Researcher: The target is an HTH arsR-type domain-containing protein from Gammaproteobacteria: MENDERLDAVFFALSDKRRRLLLAELAAGPRSVSELATITGMKLSATSKHIALLEAGSLLFKTRHKREVYCHLNFDVWQEVTSYIAMHAKFWSGRIDELEAHLKDTGAR

The starting antibody Fv, numbered sequentially along each chain, is: VH: QVQLVQSGGEVKKPGASVKVSCKASGYTFTKYNLSWVRQAPGQGLEWMGWIYPARGITNYEQKFQGRVTMTTDTSTGTAYMELRSLTSDDTAVYYCARVSYIESSIGRYRYSDVWGQGTTVTVSS VL: DIQLTQSPDSLAVSLGERATINCKSSQSLQGFLSDYDRLAWYQQKPGQPPKLLIYWASNRASGVPDRFSGSGSGTDFTLTISSLQAEDVAVYYCQQVHQGTWTFGGGTKVDIK

A model of the two together, with the target as the first chain:
Amino acid sequence: MENDERLDAVFFALSDKRRRLLLAELAAGPRSVSELATITGMKLSATSKHIALLEAGSLLFKTRHKREVYCHLNFDVWQEVTSYIAMHAKFWSGRIDELEAHLKDTGAR
Amino acid sequence: QVQLVQSGGEVKKPGASVKVSCKASGYTFTKYNLSWVRQAPGQGLEWMGWIYPARGITNYEQKFQGRVTMTTDTSTGTAYMELRSLTSDDTAVYYCARVSYIESSIGRYRYSDVWGQGTTVTVSS
Amino acid sequence: DIQLTQSPDSLAVSLGERATINCKSSQSLQGFLSDYDRLAWYQQKPGQPPKLLIYWASNRASGVPDRFSGSGSGTDFTLTISSLQAEDVAVYYCQQVHQGTWTFGGGTKVDIK
């Protein structure tokens, strides 16, 4: 299923602390690749490789501005990822609550 | 009161440039992107691009890349859109619009919530 | 590059009758991980800027009357006005955003027959 492949790409992109730092910086506004390299203390080539992995997970998109490439957080995808995680948290909490209610209703009698 | 007040209409010759201003008030200017949308007479809406005022970073529609420059003056809360090398096809009403979002239980949906009154640009020989 | 094609270009509908407007996208507008389609409908009355009617294909914006409804998914979407009122005379646009790029449909003019 394409959703499983997209989800895998997202979680792979998120599995590295440097990529999570890049996303945190982009949450505060768009940044050029060179700015992200400076902020994170990484070489430009390493920064570009991490950005490519984030782009493969659809977590950012790029624009050109004054001959530089700017990275933008893809808020639409990001909010879908967070909703996916939250939905699964609620799912498990709901099942635990239902079991708890069932056990109380039968009373361990 | 969130308001976007645009500069007055202009008449231009082909080959000239036009610069439309959009004065924002009633909100924190740097927190919202500003979109520019035009509408030729009897035609539909055409998105031109947006600007992120905090950094002056722009995203232009491909059709306008190279002809349009969007800027801001954050000290006055004013956005500008300059369109160069005008032709008669550029005759339109030009709008600035604030990009905001609807908050709902399933997430945020971005849309243009406040529009300027529009600026008519007429390009004729 | 996502293109939105509206049909018809114009229609005339008797007061109280149903108006149906179609929008077709060149690519699926389905969410990345969800079933929520990223398609909006705007209404533009003469001399006024556009006003949002529908978001996520079927959700009415605040203050929009119940007679407006959106439906469809993927690439095919519909705006329906179940009982046309005089104040509904306007041009209607579908609209989407993909990776920061905004696209409007060509518009559909609705008049009273």

Modeller: All structures and binding effects here are computed estimates that await experimental confirmation.

Researcher: Is predicted binding worse or better with light-chain L33I/G100P?

Modeller: Worse. Ile33 keeps leucine's contacts with target Leu7, Glu80 and Val81 and adds Arg6. Pro100 rests against target Phe61, which glycine only grazes, but light-chain Gln99 loses that ring, suggesting competition for space. The starting design remains the template.

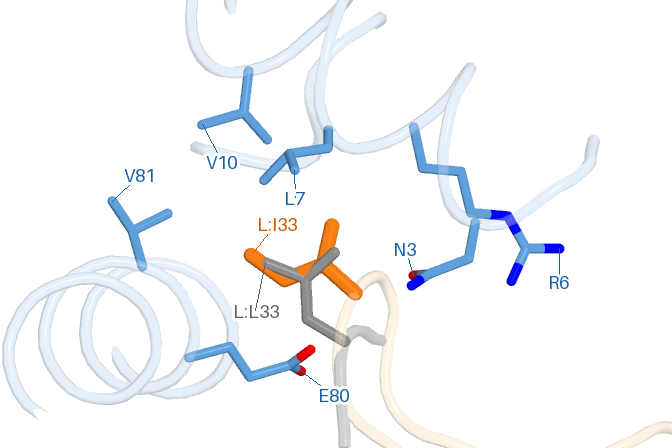
Light-chain L33I near target Arg6, Leu7, Glu80 and Val81, with the old side chain gray, the new orange and target residues blue. Only one of the repeated predictions is pictured each time, with dashes for its possible hydrogen bonds; the description keeps to bonds found in a majority of the models.

Researcher: Does computed binding rise after heavy-chain R55Y with light-chain L33F?

Modeller: No, it falls sharply, and the candidate has no reliable pose. Tyrosine cannot replace Arg55's salt bridge to target Glu35, and phenylalanine may crowd target Leu7 and Val81. Either could be responsible.

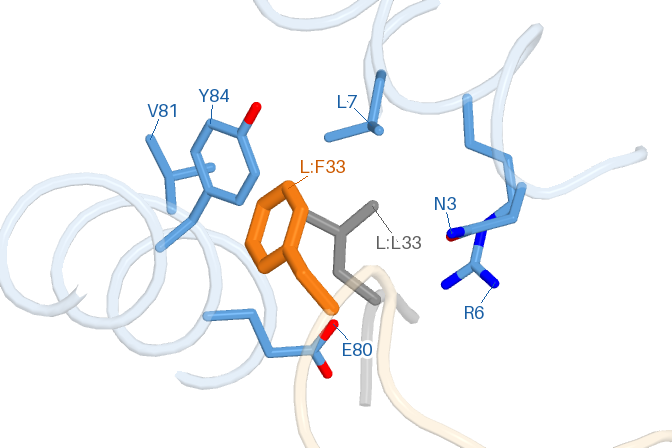
Light-chain L33F near target Leu7, Val81 and Tyr84.

Researcher: True or false: heavy-chain R108L/R110S with light-chain G31R strengthens predicted binding.

Modeller: False; it gets much weaker, leaving the new contacts uncertain. Serine cannot keep Arg110's salt bridge to target Asp76, a plausible cost. Arg108's backbone bond to target Gln79 may also suffer, and Arg31 adds bulk near target Arg6 and Glu80.

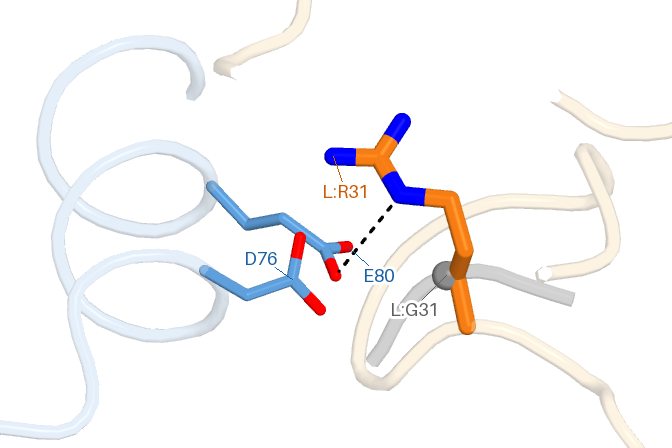
Light-chain G31R near target Asp76 and Glu80.

Researcher: Would you expect heavy-chain R55H/R108E to loosen the binder's hold?

Modeller: Yes, the modelled hold loosens greatly, with no trustworthy placement. Mostly neutral histidine probably forfeits the salt bridge to target Glu35, while Glu108 may be repelled by the acidic helix around target Gln79.

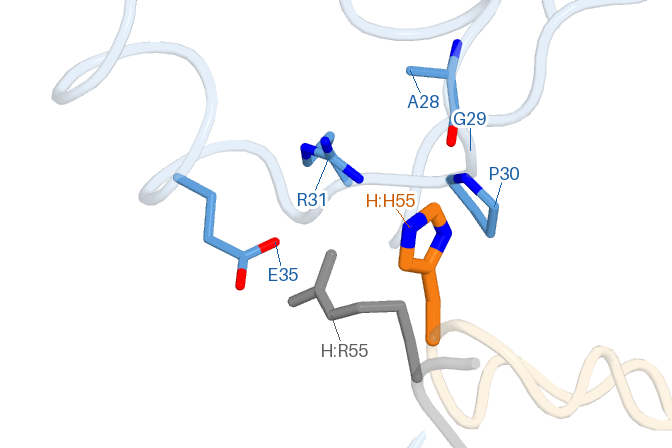
Heavy-chain R55H, laid onto the earlier design's pose, near target Pro30, Arg31 and Glu35.

Researcher: I need a binder at least as good as the template. Does light-chain Q30K/Q99N clear that bar?

Modeller: Yes, it is predicted to surpass it, and becomes the template. Position 30 makes no lasting contact either way, and the shorter Asn99 still meets target Phe61. Heavy-chain Trp50 now reaches that ring too, while light-chain Phe32 and Leu33 add packing on target Gly57 and Arg6, respectively. A snugger fit may explain the gain.

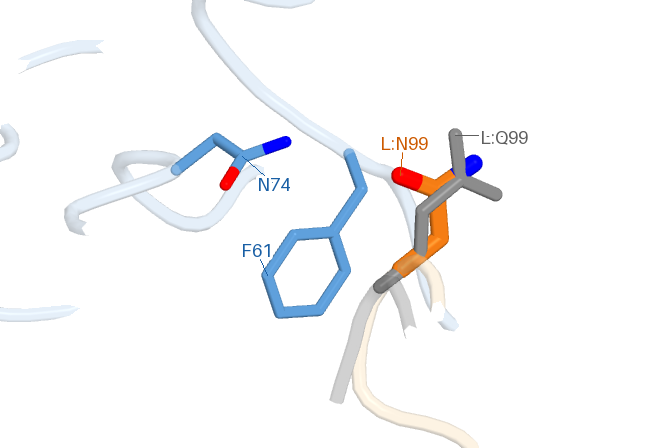
Light-chain Q99N near target Phe61 and Asn74.

Researcher: Is modelled binding worse or better with heavy-chain T58H/N59L?

Modeller: Much worse. Leu59 touches target Thr63 as asparagine does, and His58 still hydrogen-bonds to target His65. However, the backbone bonds from heavy-chain positions 56 and 58 to His65 disappear, suggesting a poorly seated loop.

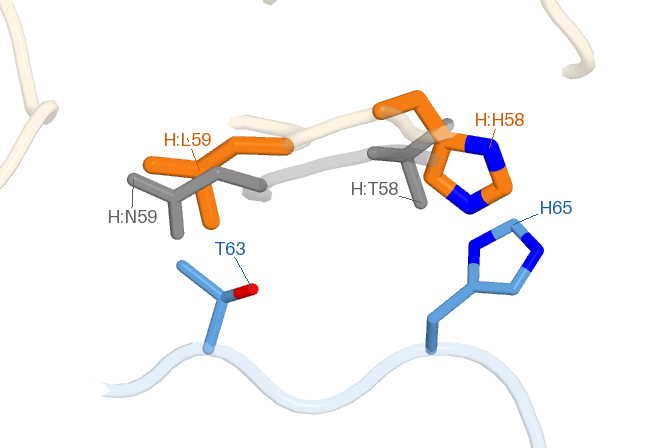
Heavy-chain T58H/N59L near target Thr63 and His65.

Researcher: Determine whether predicted binding rises after light-chain F32W/S34N.

Modeller: No, it stays about flat, so the template stands. Trp32 keeps the backbone bonds to target Arg6 and Glu80, trading contact with Val10 for a hydrogen bond to Gly57's backbone. Asn34 loses serine's hydrogen bond to target Glu80. These changes may cancel.

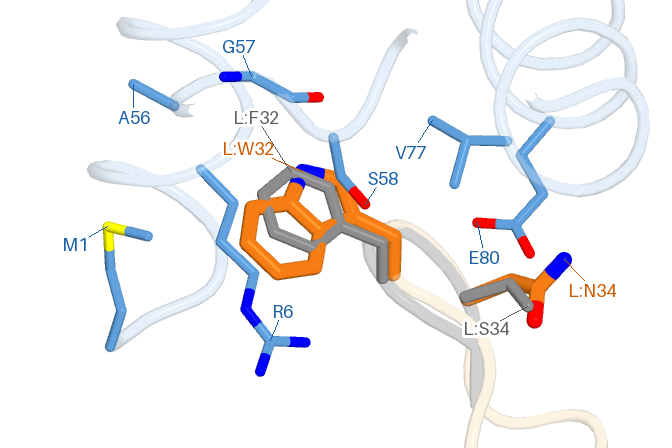
Light-chain F32W/S34N near target Arg6, Gly57 and Glu80.

Researcher: True or false: heavy-chain T58A with light-chain L33I strengthens binding.

Modeller: True, predicted binding improves, and this becomes the template. Ala58 gives up threonine's bonds to target His65. Ile33 keeps most of leucine's packing, losing target Val10, and light-chain Ser34 now bonds to target Glu80 through its backbone. The contacts do not clearly explain the gain.

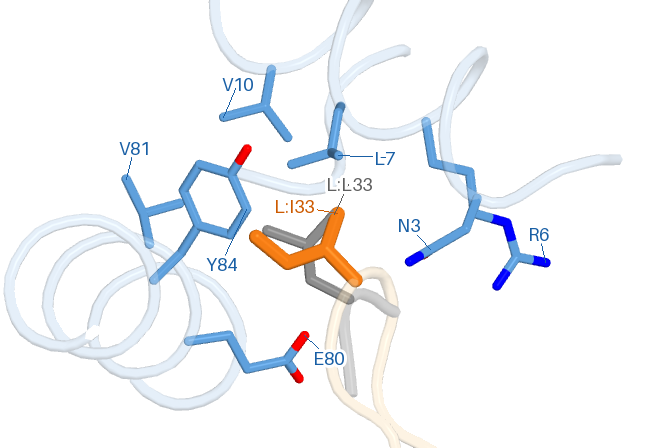
Light-chain L33I near target Leu7, Val10, Glu80 and Val81.

Researcher: Would you expect light-chain R38Y/V97H/T101K to loosen the hold?

Modeller: No, the computed hold tightens, and all three mutations join the template. Tyr38 exchanges arginine's salt bridge with target Asp76 for hydrogen bonds to Asp76's backbone and to Glu80, lying against both. His97 bonds to Asp76, where valine makes no steady contact, and position 101 stays unengaged. Hydrogen-bond donors seem to suit this acidic patch, though no mutation is isolated.

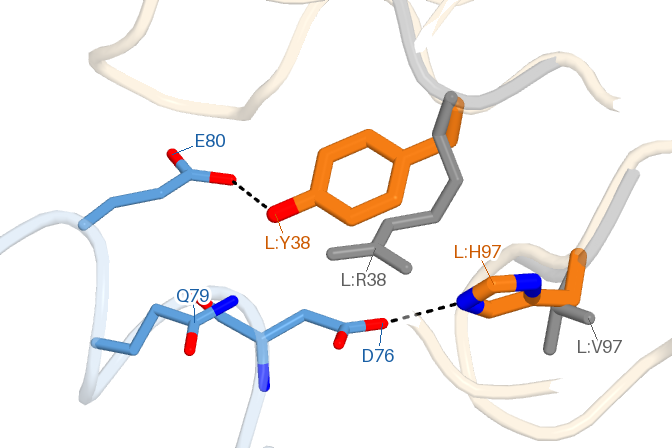
Light-chain R38Y/V97H near target Asp76, Gln79 and Glu80.

Researcher: Does light-chain G31N/Y38N/N99S at least match the template?

Modeller: No, it is predicted to fall far short. Asn31 gains contact with target Glu80, but Asn38, apparently too short, loses all of tyrosine's interactions. Ser99 still touches target Phe61 but lacks the hydrogen bond to target Asn74 that Asn99 makes in this template.

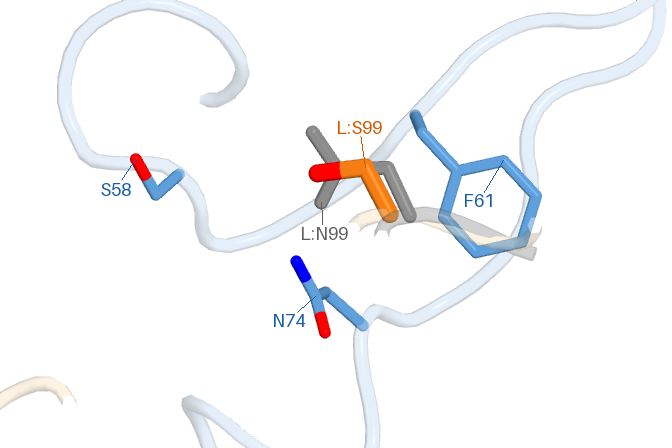
Light-chain N99S near target Ser58, Phe61 and Asn74.

Researcher: Is computed binding worse or better with heavy-chain Y52W/A58H and light-chain G100W?

Modeller: Far worse. Trp52 extends beyond target Pro30 to Gly29 and Arg109, His58 bonds to target His65, and Trp100 meets target Phe61. Yet light-chain Tyr38, His97 and Asn99 lose contacts with target Glu80, Asp76 and Phe61, respectively. The added bulk seems to displace more useful interactions.

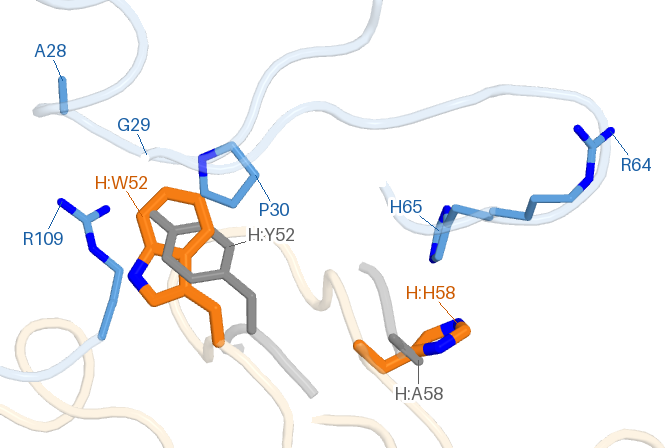
Heavy-chain Y52W/A58H near target Gly29, Pro30, His65 and Arg109.

Researcher: Does predicted binding rise after heavy-chain I57W/A58T with light-chain Y38N?

Modeller: No, it falls steeply. Trp57 keeps target Pro30 but loses isoleucine's contact with Tyr70, and Thr58 does not recover its bonds to target His65. Asn38 again abandons target Asp76 and Glu80, making it a recurring suspect.

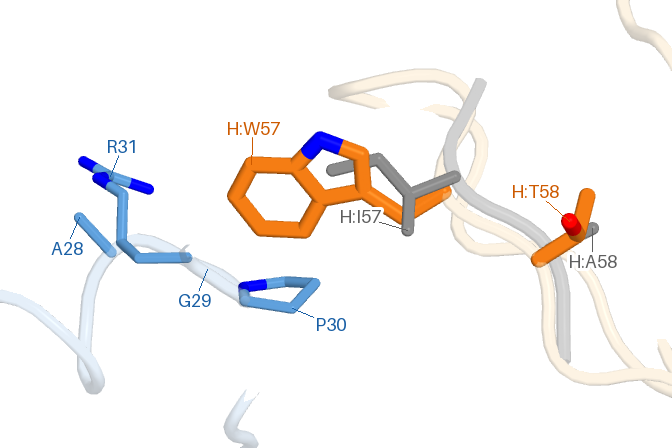
Heavy-chain I57W/A58T near target Gly29, Pro30 and Arg31, with the old binder laid onto the new pose.

Researcher: True or false: heavy-chain R108K with light-chain G31E strengthens binding.

Modeller: False; modelled binding weakens. Lys108 keeps the backbone bond to target Gln79 and adds contact with Phe75. Glu31, unlike glycine, brings negative charge near target Asp76 and Glu80, and light-chain Phe32 slips off target Gly57 and Ser58. Repulsion or a reshaped loop could be the cause.

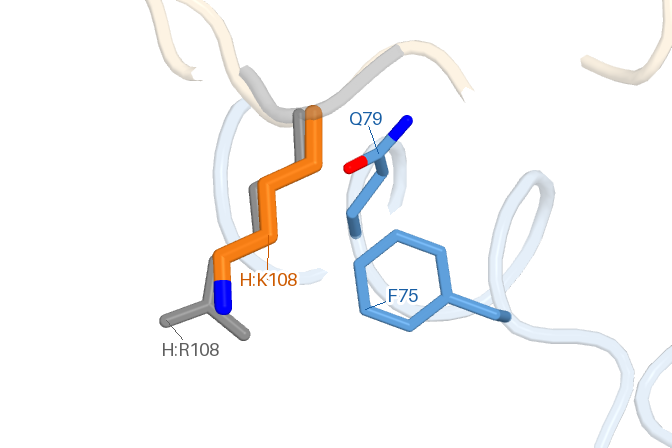
Heavy-chain R108K near target Phe75 and Gln79.

Researcher: Would you expect heavy-chain Y52F with light-chain G100F to loosen the hold?

Modeller: Yes, it is predicted to loosen. Phe52 keeps target Pro30 and adds Gly29. Phe100 settles against target Phe61, but light-chain Asn99 loses that contact and His97 loses its bond to target Asp76. This again suggests crowding at position 100.

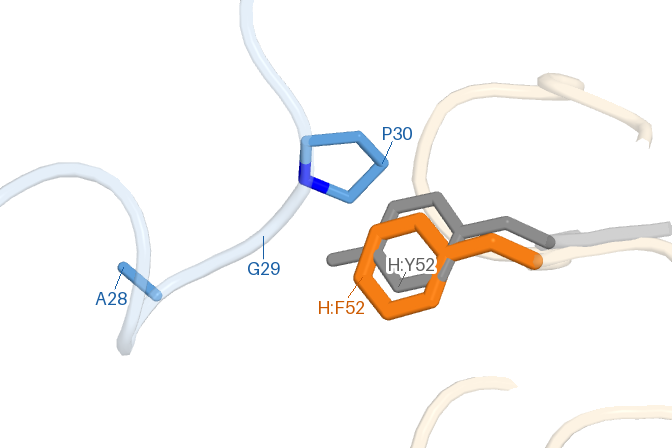
Heavy-chain Y52F near target Ala28, Gly29 and Pro30.

Researcher: Is the candidate with heavy-chain Y52L/I106V and light-chain F32Q at least as good as the template?

Modeller: No, its predicted binding falls short. Leu52 still touches target Pro30, Val106 gains a backbone bond to target Ser83, and Gln32 adds hydrogen bonds to target Arg6 and Ser58. These may not repay the loss of Phe32's ring and of the salt bridge between heavy-chain Arg110 and target Asp76.

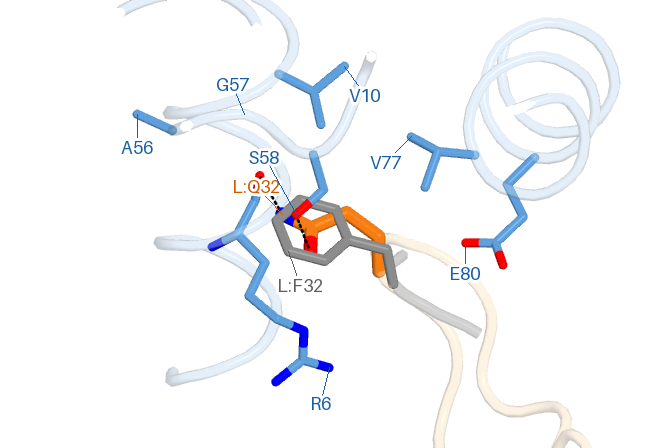
Light-chain F32Q near target Arg6, Val10, Ser58 and Val77.

Researcher: Which design is best overall?

Modeller: The one with heavy-chain T58A and light-chain Q30K/L33I/R38Y/V97H/Q99N/T101K, which has a confidently modelled interface and is predicted to bind far better than the start: VH: QVQLVQSGGEVKKPGASVKVSCKASGYTFTKYNLSWVRQAPGQGLEWMGWIYPARGIANYEQKFQGRVTMTTDTSTGTAYMELRSLTSDDTAVYYCARVSYIESSIGRYRYSDVWGQGTTVTVSS VL: DIQLTQSPDSLAVSLGERATINCKSSQSLKGFISDYDYLAWYQQKPGQPPKLLIYWASNRASGVPDRFSGSGSGTDFTLTISSLQAEDVAVYYCQQHHNGKWTFGGGTKVDIK

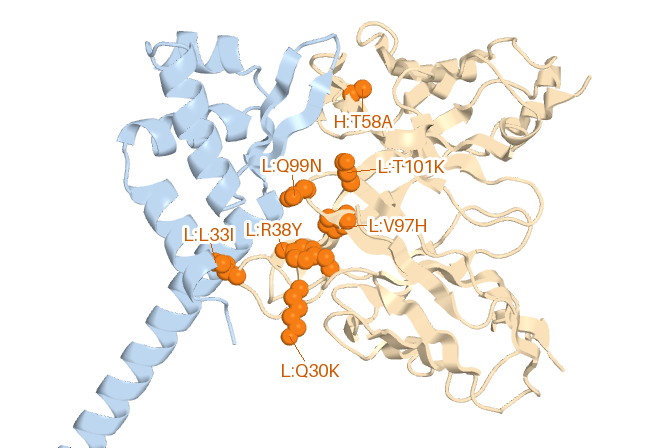
The whole final complex, with the target pale blue, the binder pale orange and side chains that differ from the start as orange spheres.

Researcher: What does this target want from a binder?

Modeller: The mutations come in groups, so individual preferences are inferences. On the light chain, the predictions favor an aromatic at 32 against target Arg6 and Val77, and a branched aliphatic at 33 against target Leu7 and Val81, with this loop's backbone bonding to Glu80. They favor the donors Tyr38 and His97 at the target's acidic Asp76 and Glu80 patch, and Asn99 beside target Phe61 and Asn74.

On the heavy chain, they favor Arg55 and Arg110 paired with target Glu35 and Asp76, Trp50 against target Phe61 and His72, Tyr52 and Ile57 around target Pro30, and a small residue at 58.

They disfavor removing those arginines, shortening light-chain Tyr38, or replacing light-chain Gly31 or Gly100, even when the replacement adds contacts of its own.